The target is a restriction endonuclease from Chitinophagaceae, possibly a single domain of it.

Target sequence: MAVSDKIQLKHPAGKNAPKISVKTYELFKTAITQILTQTPLITYSDLADKVSEYIRDNRSDFFGSVEWFTVTVKQHLESEGIIETIIENGRKMHKLV

Starting nanobody, numbered sequentially along the chain: QVQLVESGGGSVQAGGSLRLSCAASGNTSSIDLMGWFRQAPGKEREGVAALNTGDGTPYYADSVKGRFTVSLDNAKNTVYLQMNSLKPEDTALYYCAAARFFYPGLALDDEYMRYWGQGTQVTVSA

Backbone model:
């Protein structure tokens, strides 16, 4: 695969973020946004569980760390203004903008 | 499925020491990462120190390197934070947290943590 098949992710606080394949980025972006459409306000741990279910149901051939990609892609989407994080009852909750 | 209980917080003068404990119970075999976060009033919660529960490899925020030591007692499922040379800026509510998988770049990322304790207050007087 050519090096141009990768995307450099961002972190909303400007911290270091990974470079990952465009295919993996699109997979996790799709999963996260579909889940947030159906569950509009969610904790990270519930989001990660639902992404794992999505991957199991739709891409059982996927190999890799689902939780690592979930958090890193979610943080990127937050940096792009697609997801926002709010505090509810002392907990971080995530939603589509 | 995992419960975390912190203890050992208190008040101390600058230059002093405290040792925090975090006892884990429940399905602790599913936890590869345990660590400590803190939140001062009006500030965001930040990672302080964490370790890989499998091999004990520690990770520290730059602000505490050389002063704080994180360690694990596997027999008691307990993680410790030894805090030496305490400064007034170390004053915060300290939380124990845990996640299922260890990744060095996420060891101090509070959004990655799946389980949280209730917190123990540390106050350092000038």
């Amino acid at each position: 695969m050519a090096v141009s098949d990768k995307i450099q992710l961002k972190h909303p606080a400007g911290k270091n973020a990974p470079k990952i394949s465009v295919k993996t980025y699109e997979l996790f972006k799709t999963a996260i946004t579909q889940i947030l459409t159906q569950t509009p306000l969610i904790t990270y741990s519930d989001l990660a569980d639902k992404v794992s279910e999505y991957i199991r149901d739709n891409r059982s051939d996927f190999f890799g760390s689902v939780e690592w990609f979930t958090v890193t892609v979610k943080q990127h989407l937050e940096s792009e203004g697609i997801i926002e994080t709010i505090i509810e009852n002392g907990r971080k909750m995530h939603k589509l903008v | 499925q995992v419960q975390l209980v912190e203890s050992g917080g208190g008040s101390v003068q600058a230059g002093g020491s405290l040792r925090l404990s975090c006892a884990a119970s429940g399905n602790t075999s599913s936890i590869d990462l345990m660590g400590w976060f803190r939140q001062a009033p009006g500030k965001e919660r930040e990672g302080v120190a964490a370790l890989n529960t499998g091999d004990g490899t520690p990770y520290y925020a730059d602000s505490v390197k050389g002063r704080f030591t994180v360690s694990l007692d596997n027999a008691k499922n307990t993680v410790y934070l030894q805090m030496n040379s305490l400064k007034p800026e170390d004053t915060a509510l300290y939380y124990c947290a845990a996640a299922r998988f260890f990744y060095p770049g996420l060891a101090l990322d509070d959004e990655y943590m799946r389980y949280w304790g209730q917190g123990t207050q540390v106050t350092v007087s000038a």

Every structure and binding effect described here is a computed prediction rather than a measurement.

## Mutant 1

The starting design has no reliably modelled binding position, so its Thr57 (CDR2) and Gly105 (CDR3) have no known contacts. If we make T57S/G105L, do we lose affinity?

Result: No, we gain predicted affinity, and this mutant becomes the baseline. Ser57 makes no lasting contact and Leu105 only grazes target Asn16, which hardly explains the gain.

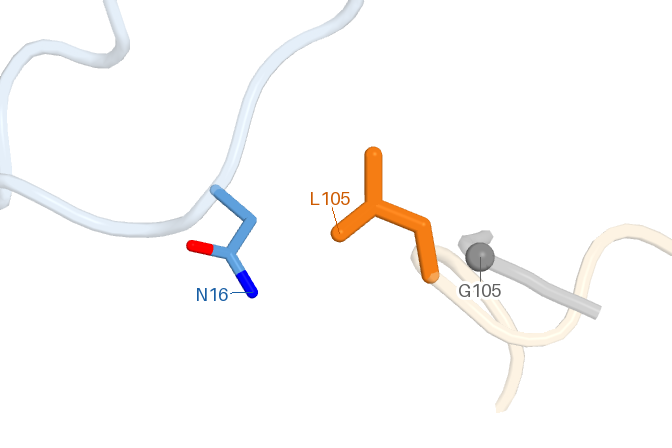
G105L near target Asn16, with the old side chain gray, the new one orange and target residues blue. These views use one predicted model apiece and draw its polar contacts as dashes; the text counts only contacts that most of the models share.

## Mutant 2

In CDR3, binder Arg100 forms salt bridges with target Asp49 and Glu67. Binder Tyr103 hydrogen-bonds to target Ser65 and rests against Trp68. Does R100K/Y103L bind more tightly or more loosely than the baseline?

Result: Far more loosely, as predicted, with no convincing placement on the target. Lysine keeps the charge but may span two carboxylates less well, while leucine lacks tyrosine's ring and hydroxyl.

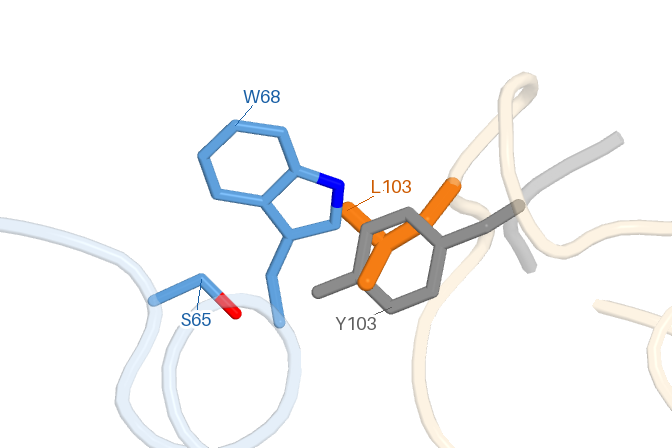
Y103L with target Ser65 and Trp68.

## Mutant 3

Further along CDR3, binder Glu111 pairs with target Lys74, while Arg114 lies against target Ser45 and bridges Asp49 and Glu67. If E111T/R114N were made, would it lose grip?

Result: Yes, its modelled grip loosens greatly, and its position becomes uncertain. Removing two charges that complement the target is a plausible cause.

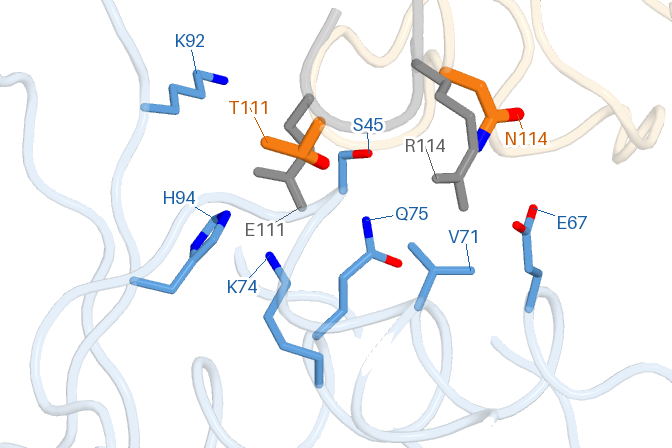
E111T/R114N with target residues including Ser45, Glu67 and Lys74.

## Mutant 4

Binder Asp110 and Glu111 pair with target Lys92 and Lys74, respectively. Tyr103 meets target Ser65 and Trp68, and Leu105 grazes Asn16. True or false: Y103K/L105I/D110E/E111D would cost some binding.

Result: True, predicted binding falls, and no dependable complex emerges. The acid swaps preserve charge but alter reach, and lysine removes a ring from beside Trp68; either could matter.

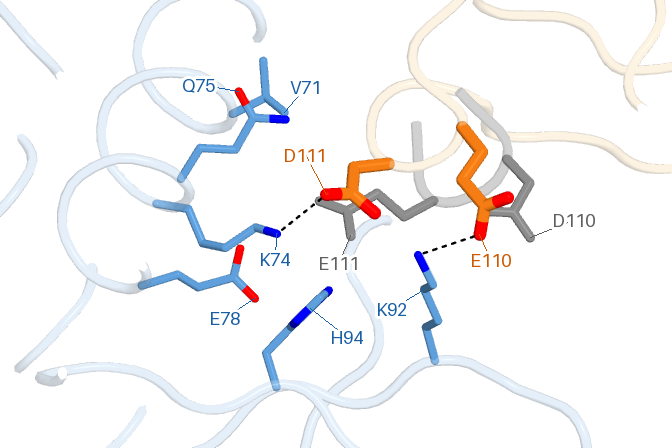
D110E/E111D with target residues including Lys74, Glu78 and Lys92.

## Mutant 5

Binder Leu105 lightly contacts target Asn16, and Glu111 pairs with target Lys74. Does L105R/E111T make the association less stable?

Result: No, predicted stability is about the same, and the baseline stays. Arg105 finds no consistent partner, Thr111 brushes target Tyr44, Lys92 and His94, and binder Arg100 loses its bridge to target Asp49. Since E111T is tolerated here, R114N becomes the likelier cause of mutant 3's drop.

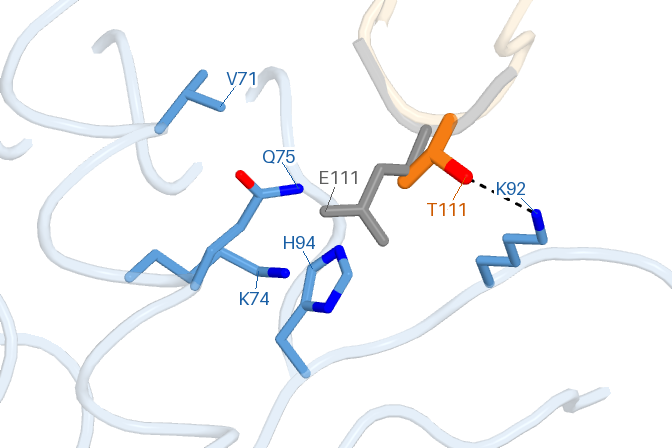
E111T with target residues including Lys74, Lys92 and His94.

## Mutant 6

Binder Tyr103 contacts target Ser65 and Trp68, and Arg114 contacts target Ser45, Asp49 and Glu67. If we make Y103M/R114S, do we lose affinity?

Result: Yes, predicted affinity falls sharply, leaving the binding arrangement unresolved. Methionine is hydrophobic but offers no flat ring, and short, neutral serine probably cannot serve the two acids.

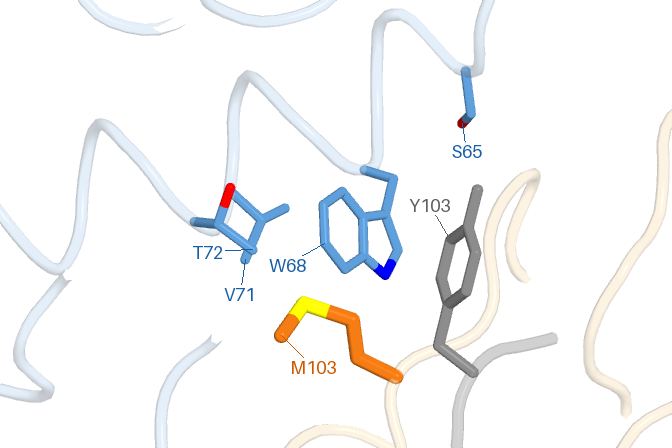
Y103M with target Ser65, Trp68, Val71 and Thr72.

## Mutant 7

In CDR3, Phe101 leans on target Glu67 and Tyr112 on target Tyr44. Binder Tyr103 meets Ser65 and Trp68, and binder Asp110 pairs with Lys92. Does F101D/Y103F/D110S/Y112F bind more tightly or more loosely?

Result: Much more loosely in the prediction, with no trustworthy placement. Asp101 might be repelled by Glu67, though two hydroxyls and a salt-bridging acid disappear too.

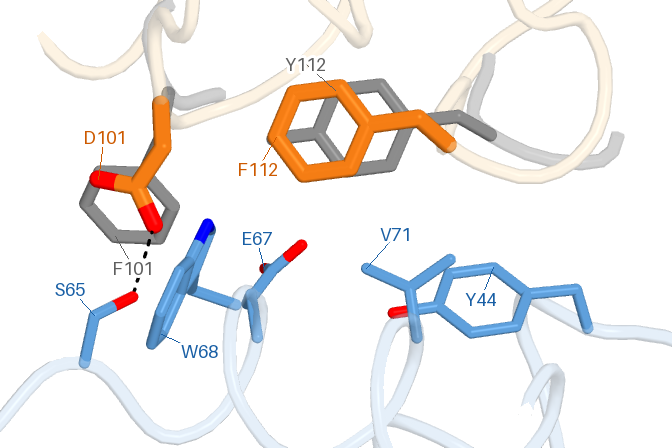
F101D/Y112F with target residues including Tyr44, Glu67 and Trp68.

## Mutant 8

Binder Gly54, in CDR2, has no regular partner, while Leu106, in CDR3, rests on target Val71. If G54R/L106V were made, would it lose grip?

Result: No, its predicted grip tightens greatly, and both mutations enter the baseline. Arg54 stays unengaged and Val106 only skims target Val71 and Gln75, but the binder shifts. Its Phe101 gains contact with target Trp68 and Val71, and its Phe102 backbone hydrogen-bonds to Trp68. Meanwhile, binder Asp110 and Glu111 lose their bridges to Lys92 and Lys74. The smaller valine may let the loop settle closer, although neither mutation is tested alone.

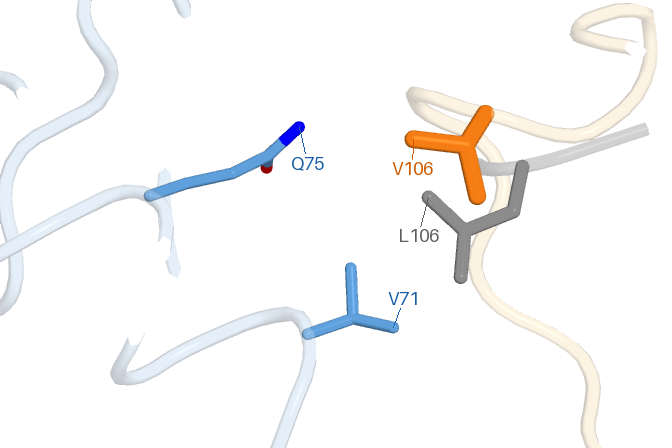
L106V with target Val71 and Gln75.

## Mutant 9

Binder Arg100 and Arg114 each still bridge target Asp49 and Glu67. True or false: R100N/R114Y would cost some binding.

Result: True, much of the predicted binding is lost, along with any clear docking position. Both replacements can hydrogen-bond, but neither is positive, suggesting that this acidic patch needs countercharge.

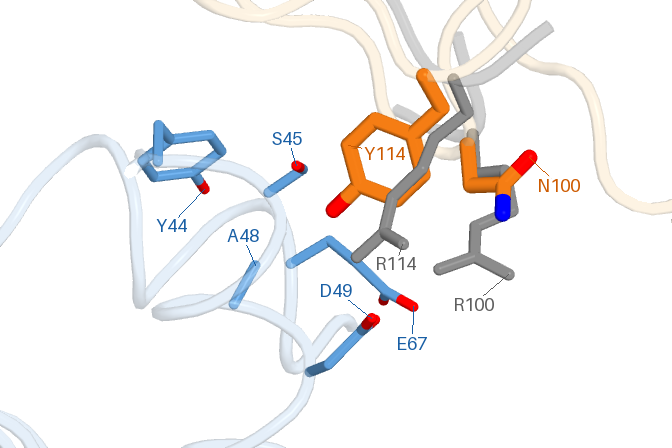
R100N/R114Y with target residues including Asp49 and Glu67.

## Mutant 10

In CDR1, binder Thr28, Ser30, Asp32 and Leu33 make no persistent target contacts. Does T28I/S30I/D32Y/L33T make the association less stable?

Result: No, the modelled association becomes more stable, and all four mutations join the baseline. None of the new residues engages the target steadily, and binder Tyr112 loses its packing against target Lys74 while retaining a hydrogen bond. The contacts do not explain the gain; an indirect effect on loop shape is possible.

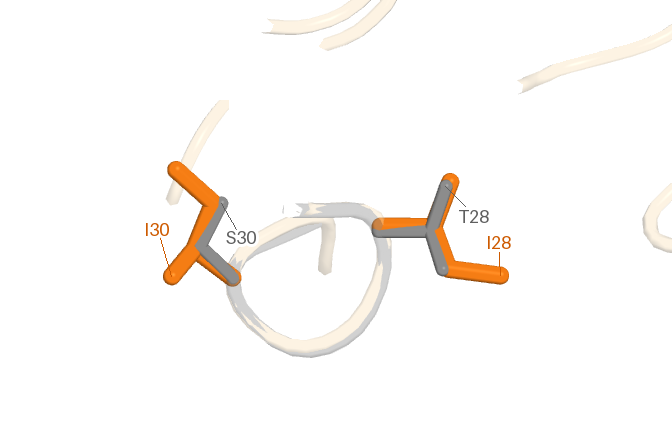
T28I/S30I, with no target residue close enough to draw.

## Mutant 11

Binder Phe102 bonds through its backbone to target Trp68, and Tyr103 now nestles against target Pro18, Trp68, Val71 and Thr72. Binder Leu105 touches His11 and Lys15, while binder Glu111 touches Tyr44 and Lys92 and hydrogen-bonds to His94. Does F102S/Y103N/L105I/E111D lose affinity?

Result: Yes, predicted affinity drops steeply. Ile105 keeps leucine's partners and Asp111 keeps all but Tyr44, which binder Phe101 picks up. However, Ser102 only brushes Trp68, Asn103 trades its packing for a hydrogen bond to target Gln75, and binder Arg100 releases target Asp49. Losing aromatic cover around Trp68 is a likely cost.

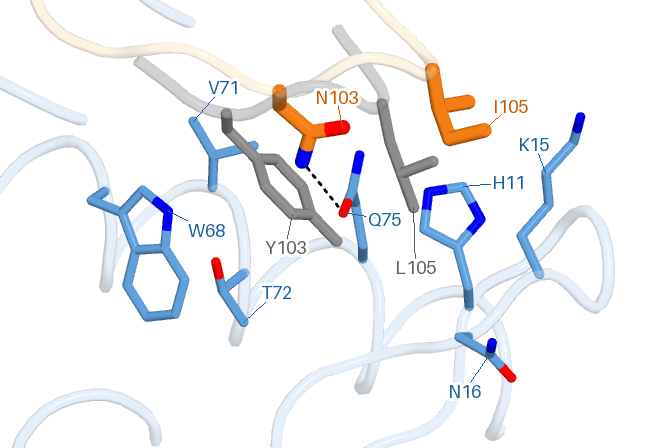
Y103N/L105I with target residues including His11, Lys15, Trp68 and Gln75.

## Mutant 12

Binder Phe101 lies against target Glu67, Trp68 and Val71, and Leu105 against target His11 and Lys15. Does F101Y/L105D bind more tightly or more loosely?

Result: Far more loosely, according to the prediction. Tyr101 keeps the same partners, and Asp105 even hydrogen-bonds to target His11 and Gln75 and pairs with Lys15. Elsewhere, binder Arg100 loses Asp49 and binder Arg114 loses Ser45. The contacts explain the size of the drop poorly; the new bonds may not repay the cost of stripping water from polar groups.

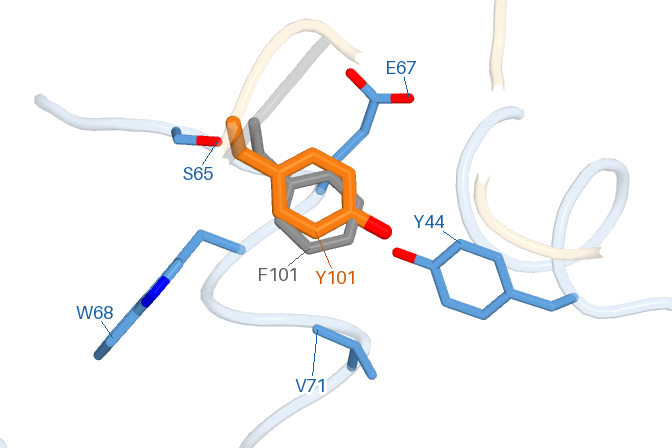
F101Y with target residues including Glu67, Trp68 and Val71.

## Mutant 13

Binder Arg100 bridges target Asp49 and Glu67, Phe101 covers Glu67, Trp68 and Val71, and Phe102 bonds to Trp68. Binder Tyr112 touches target Tyr44 and Val71 and hydrogen-bonds to Lys74. Would R100Y/F101S/F102R/Y112N lose grip?

Result: Yes, its predicted grip loosens drastically, and it cannot be reliably placed. Three rings and a salt-bridging arginine leave their positions together, probably dismantling much of the interface.

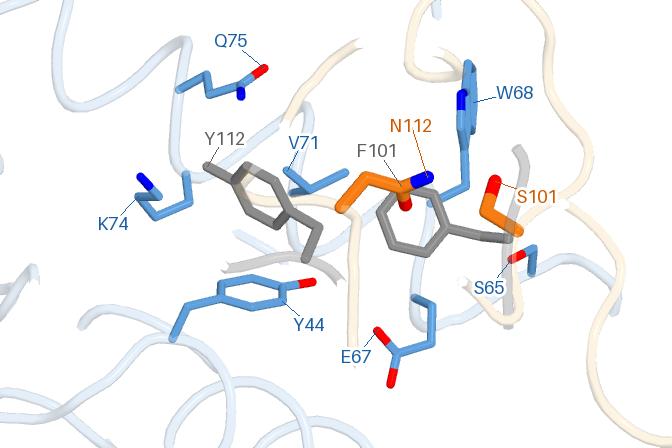
F101S/Y112N with target residues including Tyr44, Trp68, Val71 and Lys74.

## Mutant 14

Binder Arg100 and Arg114 hold target Asp49 and Glu67, Tyr103 fills the patch around target Trp68, and Leu105 touches His11 and Lys15. True or false: R100H/Y103E/L105E/R114Y would cost some binding.

Result: True, the computed loss is large. Each replacement hydrogen-bonds to the target: His100 to Glu67, Glu103 to Trp68, Glu105 to Asn16 and Tyr114 to Asp49. Binder Glu111 leaves target Tyr44 and pairs with Lys74 and Lys92, but approaches the like-charged Glu78. These bonds apparently cannot replace the arginine salt bridges and aromatic packing.

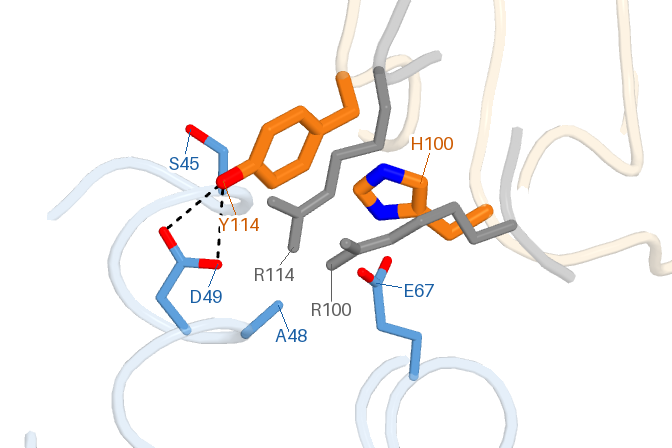
R100H/R114Y with target Ser45, Ala48, Asp49 and Glu67.

## Mutant 15

Binder Leu105 touches target His11 and Lys15; Glu111 meets Tyr44, Lys92 and His94; Tyr112 meets Tyr44, Val71 and Lys74; and Arg114 meets Ser45, Asp49 and Glu67. Does L105N/E111P/Y112T/R114K make the association less stable?

Result: Yes, it is predicted to be much less stable, with no well-defined complex. Proline may distort the loop, threonine covers less surface than tyrosine, and lysine may imitate arginine poorly.

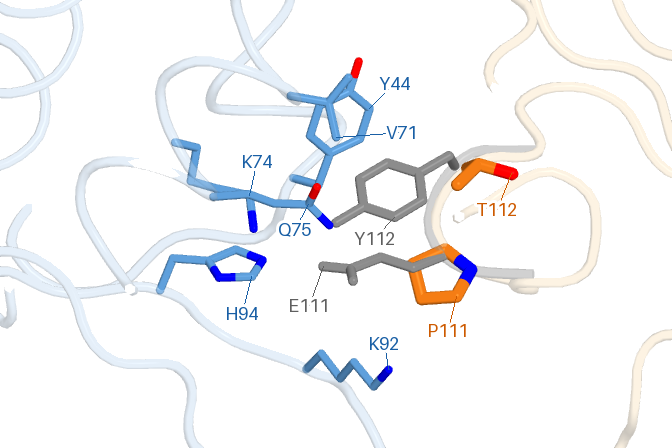
E111P/Y112T laid onto the baseline's pose, with target residues including Tyr44, Lys74 and His94.

## Mutant 16

Binder Phe101 contacts target Glu67, Trp68 and Val71, and Arg114 contacts target Ser45, Asp49 and Glu67. If we make F101L/R114E, do we lose affinity?

Result: Yes, predicted affinity plunges, and the binder's position is indeterminate. Glu114 would probably be repelled by both acids, and leucine may fit Trp68 less well than a ring.

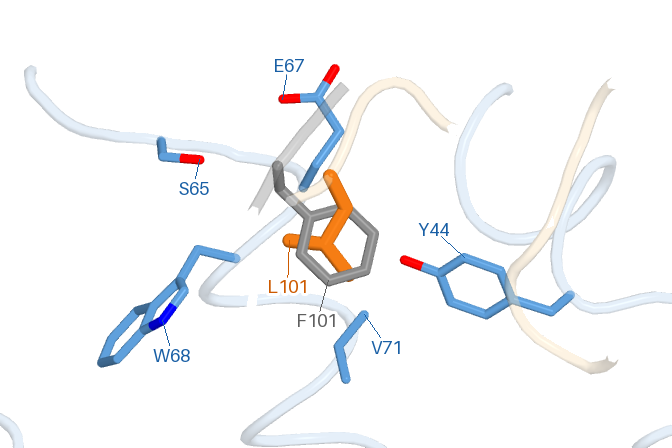
F101L with target residues including Glu67, Trp68 and Val71.

## What the target wants

The best design is mutant 10, carrying T28I/S30I/D32Y/L33T/G54R/T57S/G105L/L106V. It has a confidently modelled interface and is predicted to bind far better than the start.

Final sequence: QVQLVESGGGSVQAGGSLRLSCAASGNISIIYTMGWFRQAPGKEREGVAALNTRDGSPYYADSVKGRFTVSLDNAKNTVYLQMNSLKPEDTALYYCAAARFFYPLVALDDEYMRYWGQGTQVTVSA

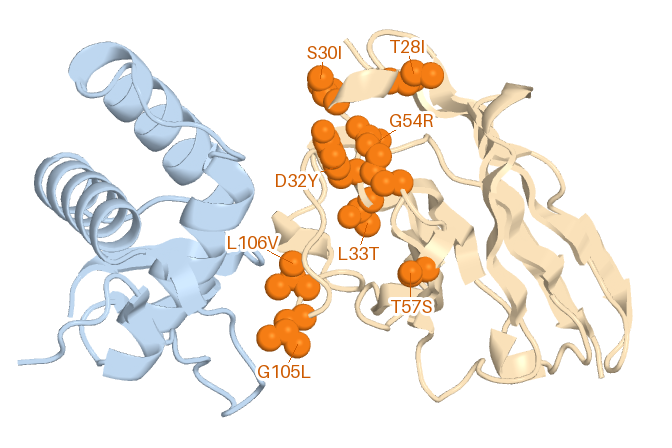
The final complex, with the target pale blue, the binder pale orange and side chains that differ from the start as orange spheres.

The predictions favor an interface carried by CDR3, although no mutation is tested alone. They favor arginine at binder positions 100 and 114, facing target Asp49 and Glu67. They also favor three binder rings: Phe101 against target Trp68 and Val71, Tyr103 against Pro18, Trp68, Val71 and Thr72, and Tyr112 against Tyr44 and Val71, with a hydrogen bond to Lys74. Binder Phe102 adds a backbone bond to Trp68.

At the edges, binder Leu105 suits target His11 and Lys15, and binder Glu111 suits Lys92 and His94, though both tolerate replacement before the binder shifts. The predicted gains come from changes around this core, including the smaller Val106. The predictions argue against replacing either arginine, even with lysine, and against trading aromatic or hydrophobic packing for polar side chains, even when those form new bonds.